# Designing a minibinder against Devosia RlpA

This site on the endolytic peptidoglycan transglycosylase RlpA from Devosia posed a mixed chemical problem. Built largely from loops, it set aromatic rings and exposed backbone among charged side chains, so a binder had to cover nonpolar surface without stranding polar groups. All structures and outcomes here were predicted by a model, and none was measured.

Target sequence: MTKKAVLAAASVAALLLSSSAAYAQCGGASWYGPGFNGKVAASGEVFNQDAMTAAHRTLPFGTKVEVTDQNTGKTVEVTINDRGPFHGKRIIDLSKGAAAALGFQNRGVTSVCIAEK

Starting binder: SKEDLEEAKKILKERSESGGPLSDMQIALLKKLLGPEHSEFFEQLETVQDKYDDEVEANIGMDEEELLAKLKPFTDQLKELVERLYKKLEEQ

The predicted pose of the binder on its target:
Amino acid sequence: MTKKAVLAAASVAALLLSSSAAYAQCGGASWYGPGFNGKVAASGEVFNQDAMTAAHRTLPFGTKVEVTDQNTGKTVEVTINDRGPFHGKRIIDLSKGAAAALGFQNRGVTSVCIAEK
Amino acid sequence: SKEDLEEAKKILKERSESGGPLSDMQIALLKKLLGPEHSEFFEQLETVQDKYDDEVEANIGMDEEELLAKLKPFTDQLKELVERLYKKLEEQ
Repeated sequence: MTKKAVLAAASVAALLLSSSAAYAQCGGASWYGPGFNGKVAASGEVFNQDAMTAAHRTLPFGTKVEVTDQNTGKTVEVTINDRGPFHGKRIIDLSKGAAAALGFQNRGVTSVCIAEK
Repeated sequence: SKEDLEEAKKILKERSESGGPLSDMQIALLKKLLGPEHSEFFEQLETVQDKYDDEVEANIGMDEEELLAKLKPFTDQLKELVERLYKKLEEQ
């Protein structure tokens, strides 16, 4: 085994370990509010479309998530209090307030990366 | 029901005025409120929204004005679909 081959293997292993320690999920995001404001979200909380909250399929309710818009680099912090999106390629549905703060409300969809805090 | 119909019309009107695609959560709610009679609308809407999403993903980093211009054909299709359904529901 050459010195080069050993160093390459170690580098790949280090990158994989770093990724697993601070995993971020990236994908599409949309927002919701119309039809939901004032209703009970999956967490049991009353959904307030102007609060900084989001729906995610699997993250525990109450989890704080930093959402970064890949187009602009803008970030917001949201709290997971609902379940979804259930269909398609999107990974998170933001409240109206969170989408407005990120600046994509008018476009309706953006590309994000999310990271647990 | 008549209450479900009114709720669906309100969602469609509010989203139409703000522009852009519906969230998956809004689509699921509308399907529940309107029932299977409108399945063709949802199939058409989801098809156009998938293309919209693909275009956004393909153009990460593009200037906002330029991206909106690329999205306009899909935005126009979404507006037409939503407006057509809204008018159909108004007649019920």

Each round altered the template, the best design so far. Substituted residues belong to the binder, and the partners they contacted belong to the target.

## Round 1: K10E+E17K+D24E

Lys10 and Glu17 had no steady partners. Asp24 lay against Pro85 and His87, hydrogen-bonded to the His87 backbone and paired with Arg90. The modelled interaction got stronger, and this variant became the template. Glu24 gave up Arg90 but added packing and a backbone hydrogen bond at Phe86. Its reach may have helped, though no substitution was tested alone.

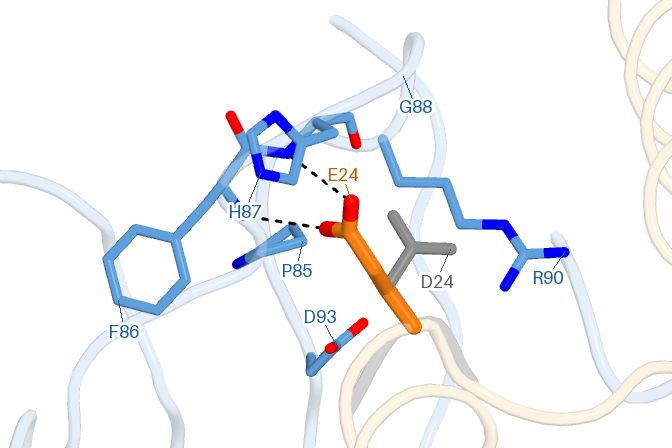
D24E near target Pro85, Phe86, His87 and Arg90, with the old side chain gray, the new one orange and target residues blue. Each close-up shows one of several predicted models, with close polar atoms joined by dashes; a bond that most other predictions lack is treated as absent in the text.

## Round 2: E7D+S18T+E24D+D53E

Glu7 and Asp53 formed salt bridges with Lys39 and Arg90, Ser18 grazed Asn106, and Glu24 held the Pro85–His87 loop. Predicted affinity barely moved, so the template stayed. Both bridges survived, Thr18 packed against Asn106, and Asp24 kept the backbone hydrogen bonds, suggesting that either acid could serve that loop.

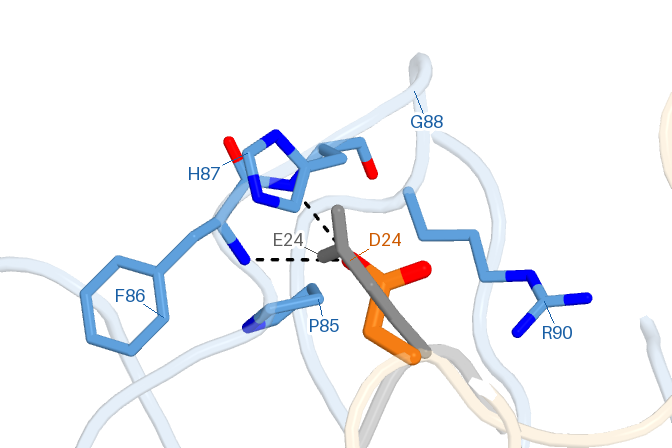
E24D beside target Pro85, Phe86, His87 and Arg90.

## Round 3: E7D

Glu7, in the first helix, paired with Lys39. Shortening it was computed to be favorable, and the substitution was carried forward. Asp7 kept the salt bridge and also rested on Gly35, probably fitting the helix more snugly against that loop.

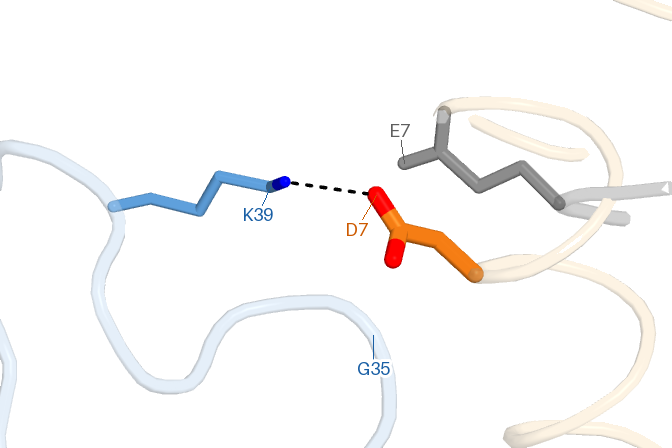
E7D with target Gly35 and Lys39.

## Round 4: M25K

Met25, in the second helix, lay against Tyr32 and Phe36. The substitution was computed to be roughly neutral and was not kept. Lys25 preserved that packing while reaching Asp82 and the Arg83 backbone. The cost of removing water from its charge may have offset these new bonds.

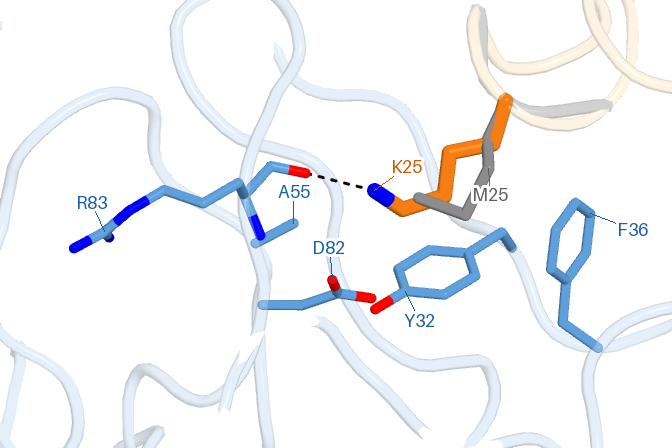
M25K among target Tyr32, Phe36, Asp82 and Arg83.

## Round 5: D7N+Q49L+D53E+I60T

Asp7 engaged Gly35 and Lys39, Gln49 brushed Arg90, Asp53 contacted Arg90 and Val109, and Ile60 covered Gln70 and Ser111. The modelled interaction got much weaker. Asn7 bonded to the Gly35 backbone but lost the salt bridge, Thr60 scarcely reached the target, and Leu49 found no partner. Glu53 still held Arg90, making the lost charge and packing likelier causes.

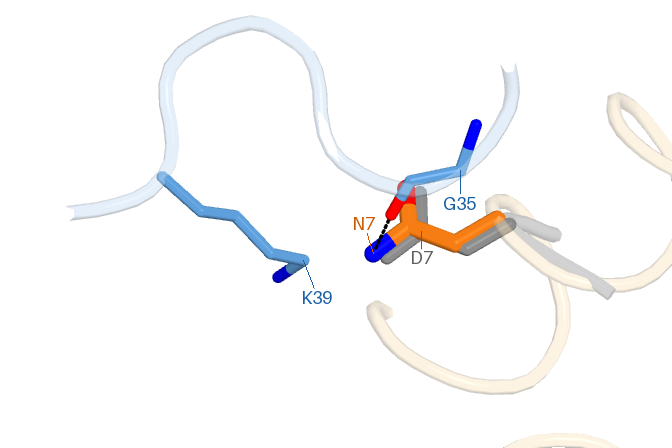
D7N next to target Gly35 and Lys39.

## Round 6: D7E+R15N+M25P+D54Q

Asp7 and Asp54 paired with Lys39 and Lys89, Arg15 held Trp31, and Met25 met Tyr32 and Phe36. This set was expected to reduce affinity sharply. Asn15 and Gln54 lost their partners, and Glu7 left Gly35. Pro25 still packed, but lacking a backbone NH, it may have disturbed its helix.

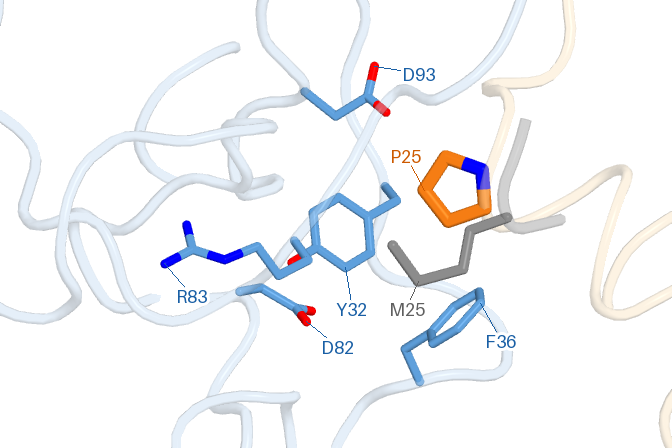
M25P near target Tyr32, Phe36 and Asp93.

## Round 7: D7A+E14N+R15E+D53K

Asp7 and Asp53 bridged to Lys39 and Arg90, Glu14 touched Trp31 and Pro34, and Arg15 bonded to the Trp31 backbone. The combination was computed to be highly unfavorable. Ala7 and Glu15 disengaged, Asn14 only skimmed Pro34, and Lys53 put a positive charge beside Arg90, plausibly replacing attraction with repulsion.

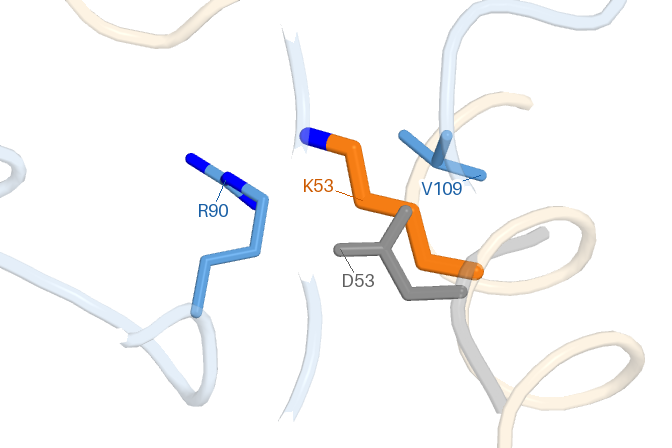
D53K with target Arg90 and Val109.

## Round 8: E3P+L22F+G61D

Glu3 paired with Lys39, while the backbones of loop residues Leu22 and Gly61 bonded to Arg90 and Asn71. The modelled interaction weakened. Phe22 kept its backbone bond without adding packing, whereas Pro3 and Asp61 lost their bonds. The binder's first helix also shed contacts, which may have contributed.

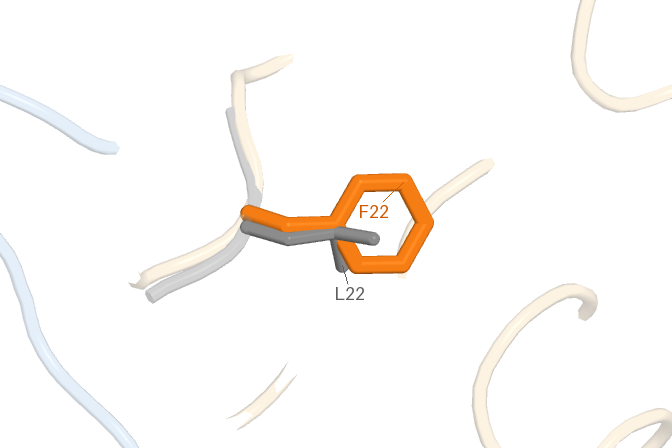
L22F, with no target residue close enough to be drawn.

## Round 9: E10I+L29P+I60R

Glu10 rested on Pro34, Leu29 on Phe36, and Ile60 on Gln70 and Ser111. Expected affinity was essentially unchanged, and the template stood. Ile10 extended to Gly35 and Arg60 added a hydrogen bond to Gln70, while Pro29 nearly left Phe36. Gains and losses perhaps cancelled.

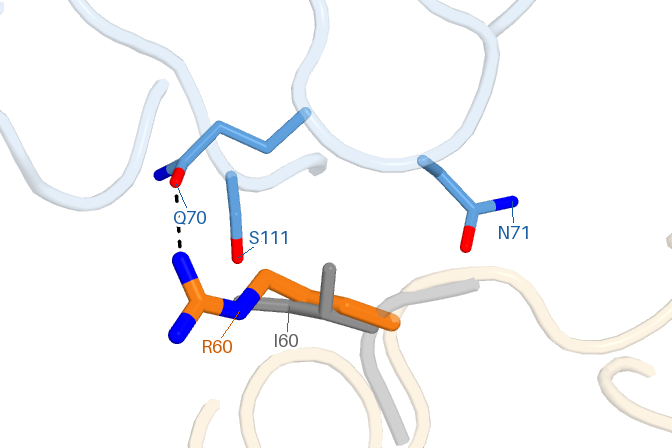
I60R beside target Gln70, Asn71 and Ser111.

## Round 10: R15N+S18T+S23A+M25K

Arg15 held Trp31, Ser18 touched Asn106, and Met25 packed against Tyr32 and Phe36. Ser23 sat lightly against Ser30, Trp31, Tyr32, Arg90 and Asp93. Together the substitutions were expected to enhance affinity, and they formed the new template.

Asn15 released Trp31, while Thr18 and Ala23 kept similar contacts. Lys25 reached Asp82 and the Arg83 backbone as in round 4, and now also hydrogen-bonded to Tyr32. Because M25K alone had been neutral, the gain apparently needed at least one of the other substitutions.

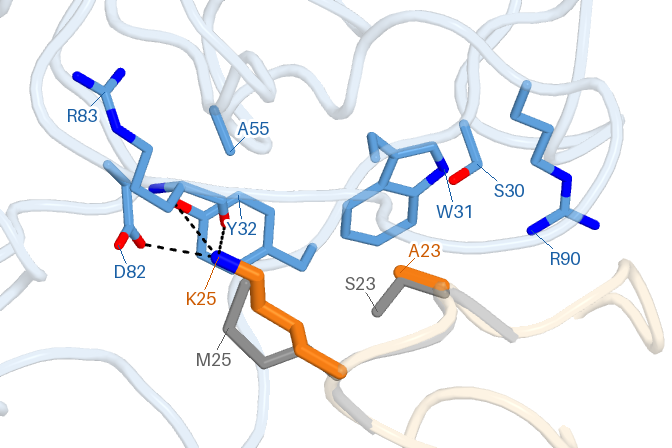
M25K and S23A among target Ser30, Trp31, Tyr32, Asp82, Arg83 and Arg90.

## Round 11: I11V+G20T+P21E+Q49W

Ile11 touched Gly35, Pro21 lay on Gly108 and Val109, and Gly20 and Gln49 grazed Arg107 and Arg90. The result was computed to be very unfavorable. The model could not place this binder reliably, so contacts offered no explanation. Replacing adjacent glycine and proline residues might have reshaped the binder's loop.

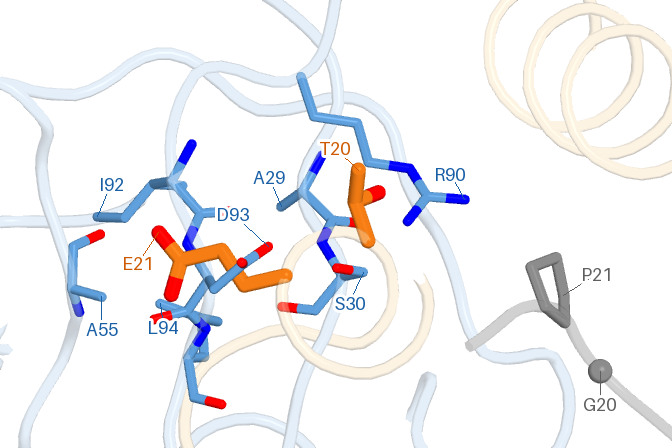
P21E and G20T laid onto the template's pose, near target Ser30, Arg90 and Asp93.

## Round 12: E14L+D54F+N59D

Glu14 packed against Pro34, Asp54 paired with Lys89, and Asn59 barely met Asn71. Predicted affinity fell. Leu14 and Asp59 behaved like their predecessors, but Phe54 found no partner and binder Glu57 also let go of Lys89. Leaving that lysine unpaired was the likeliest cost.

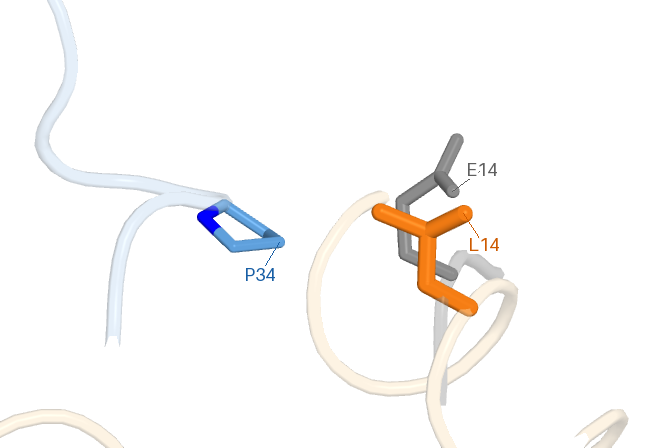
E14L against target Pro34.

## Round 13: D7N+Q26M+V82M

Asp7 bridged to Lys39, Gln26 touched Tyr32 and Phe36 and bonded to the Pro34 backbone, and Val82 had no steady contact. The modelled interaction became weaker. Met26 kept the packing without the hydrogen bond, and Met82 remained uninvolved. Asn7 again lost Lys39, although binder Asp4 picked it up. The lost polar contacts probably mattered.

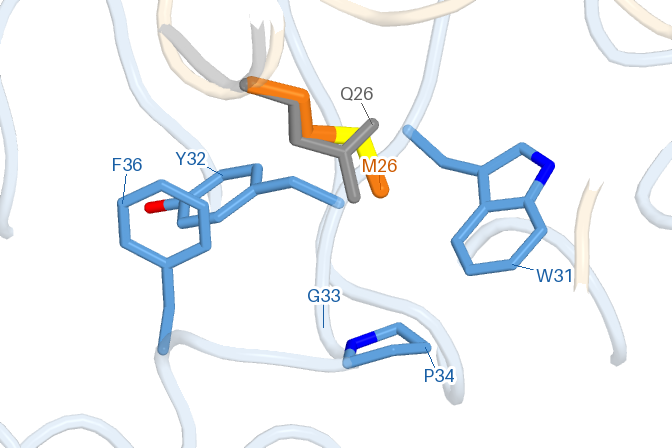
Q26M near target Tyr32, Pro34 and Phe36.

## Round 14: E10N+K25L+G61A+E64R

Glu10 touched Pro34, Lys25 bonded to Tyr32, Asp82 and Arg83, Gly61 bonded to Asn71, and Glu64 paired with Arg107. A large loss of affinity was predicted. Asn10 and Ala61 disengaged, and Leu25 retained only aromatic packing. Arg64 reached the Gly103 backbone but sat near Arg107, likely repelling it.

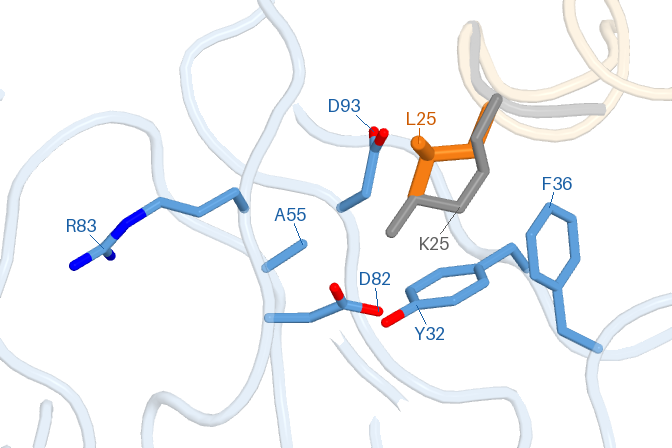
K25L among target Tyr32, Phe36, Asp82 and Arg83.

## Round 15: I11Y+A23N+Q26W

Ile11 rested on Gly35, Ala23 lightly touched the Ser30–Tyr32 strand, and Gln26 contacted Tyr32, Pro34 and Phe36. Enlarging them was computed to be unfavorable. Asn23 gained hydrogen bonds to Ser30, Trp31 and Asp93, and Trp26 spread over Pro34–Phe36, but Tyr11 hardly touched the target. Binder Glu3 and Asp7 lost Lys39 to Asp4, suggesting that bulk shifted the first helix.

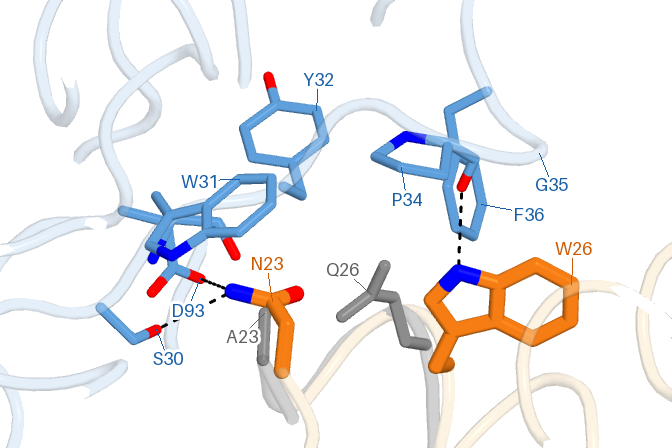
A23N and Q26W near target Ser30, Trp31, Tyr32, Pro34, Phe36 and Asp93.

## Round 16: A23L

Ala23 made only glancing contact with Ser30–Tyr32, Arg90 and Asp93. With leucine there, the modelled interaction got far weaker. Leu23 packed against Tyr32 and Asp93, but binder Pro21 left Gly108, and Gln26 lost Tyr32 and its bond to Pro34. The space seemed too tight, and a hydrocarbon probably suited Asp93 poorly.

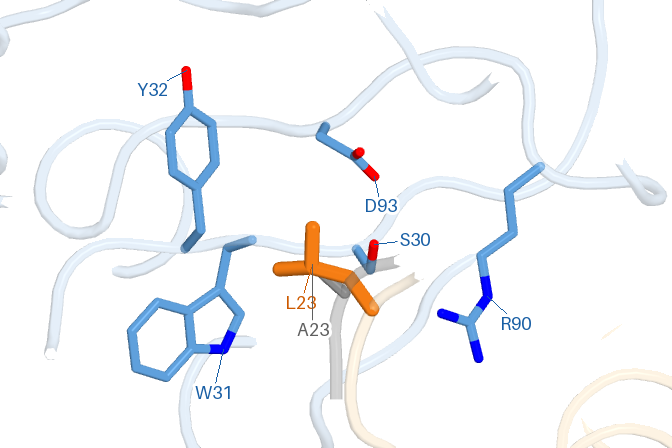
A23L among target Ser30, Trp31, Tyr32, Arg90 and Asp93.

## Round 17: E14Y+T18N+D53N

Glu14 lay on Pro34, Thr18 on Asn106, and Asp53 contacted Arg90 and Val109. These substitutions were expected to reduce affinity. Tyr14 added Trp31 packing and a hydrogen bond to Gln105, but Asn18 loosened and Asn53 kept only a hydrogen bond to Arg90. Losing the ion pair may have outweighed the additions.

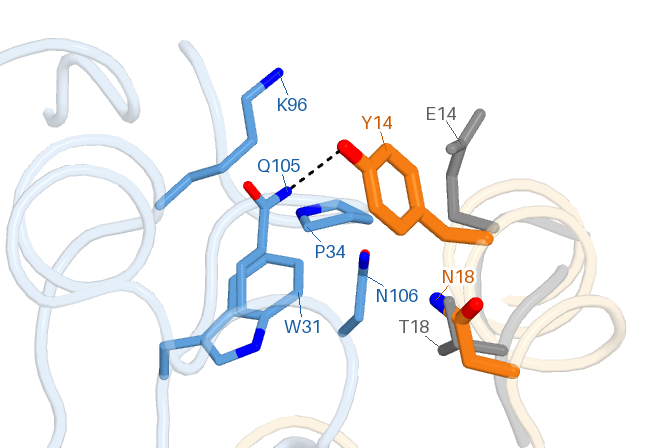
E14Y and T18N near target Trp31, Pro34, Gln105 and Asn106.

## Round 18: D7R+L22Q+V56F

Asp7 paired with Lys39, the Leu22 backbone bonded to Arg90, and Val56 covered Val109 and Thr110. Computed affinity dropped steeply. Gln22 preserved its backbone bond, and Phe56 traded Val109 for Arg107 and Ser111. Arg7 brought a like charge to Lys39, which binder Glu3 also released, making repulsion a plausible cause.

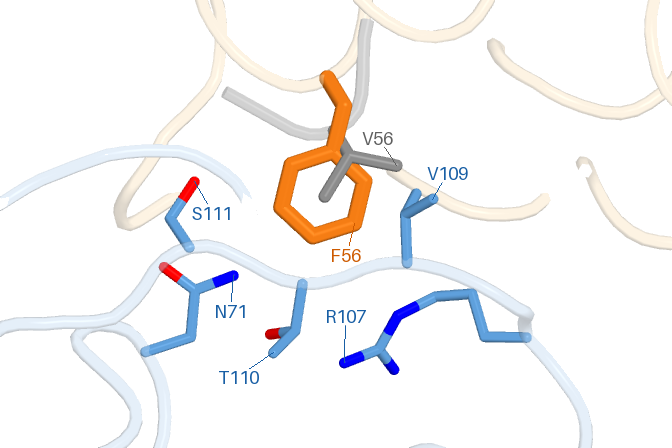
V56F beside target Arg107, Val109, Thr110 and Ser111.

## Round 19: K25Y+Q26A+L67W

Lys25 and Gln26 combined packing on Tyr32 and Phe36 with polar bonds, and Leu67 lay along Arg107. The modelled interaction weakened greatly. Tyr25 bonded to the Pro34 backbone but abandoned Asp82 and Arg83, and Ala26 lost contact. Trp67 still touched Arg107 but may have displaced binder Tyr52 and Leu71 from it.

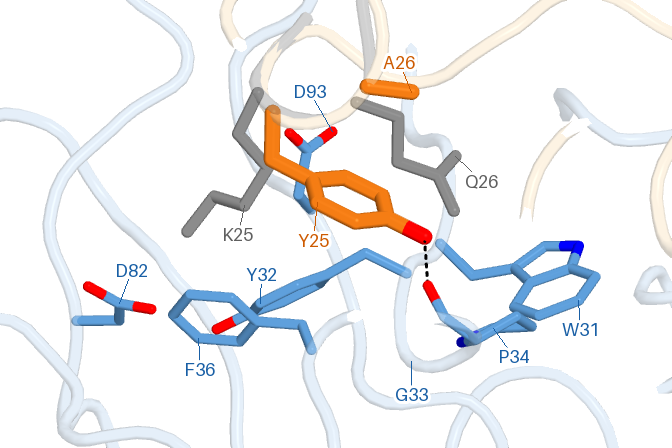
K25Y and Q26A near target Tyr32, Pro34, Phe36 and Asp82.

## What the target wants from a binder

The best design was the round 10 template, carrying E7D+K10E+R15N+E17K+S18T+S23A+D24E+M25K. Its interface was confidently modelled, and its predicted interaction was far stronger than the starting binder's.

Final binder: SKEDLEDAKEILKENSKTGGPLAEKQIALLKKLLGPEHSEFFEQLETVQDKYDDEVEANIGMDEEELLAKLKPFTDQLKELVERLYKKLEEQ

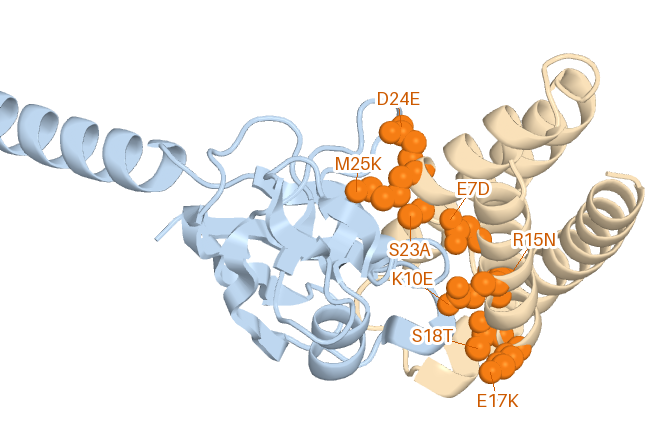
The final complex, with the target pale blue, the binder pale orange and side chains that differ from the start as orange spheres.

The predictions favored acids facing the target's basic residues: binder Glu3 and Asp7 at Lys39, Asp53 at Arg90, Asp54 and Glu57 at Lys89, and Glu64 at Arg107. At position 7, aspartate outperformed glutamate in a direct comparison.

At the center, they favored a small residue at binder position 23 and an acid at 24 to bond with the target's Phe86–His87 backbone. Binder Lys25 and Gln26 offered chains that packed on target Tyr32 and Phe36 and ended in polar groups, though methionine did about as well at 25 when compared alone. Around them, binder Pro21, Val56, Ile60 and the fourth helix's leucines covered target Gln70 and Arg107–Ser111.

The predictions argued against leucine at binder position 23 and against positive charge at 7, 53 or 64. Neutralizing the paired acids, adding aromatic bulk and replacing binder Gly20, Pro21 or Gly61 also fared poorly, but only in combinations, so those warnings were less certain.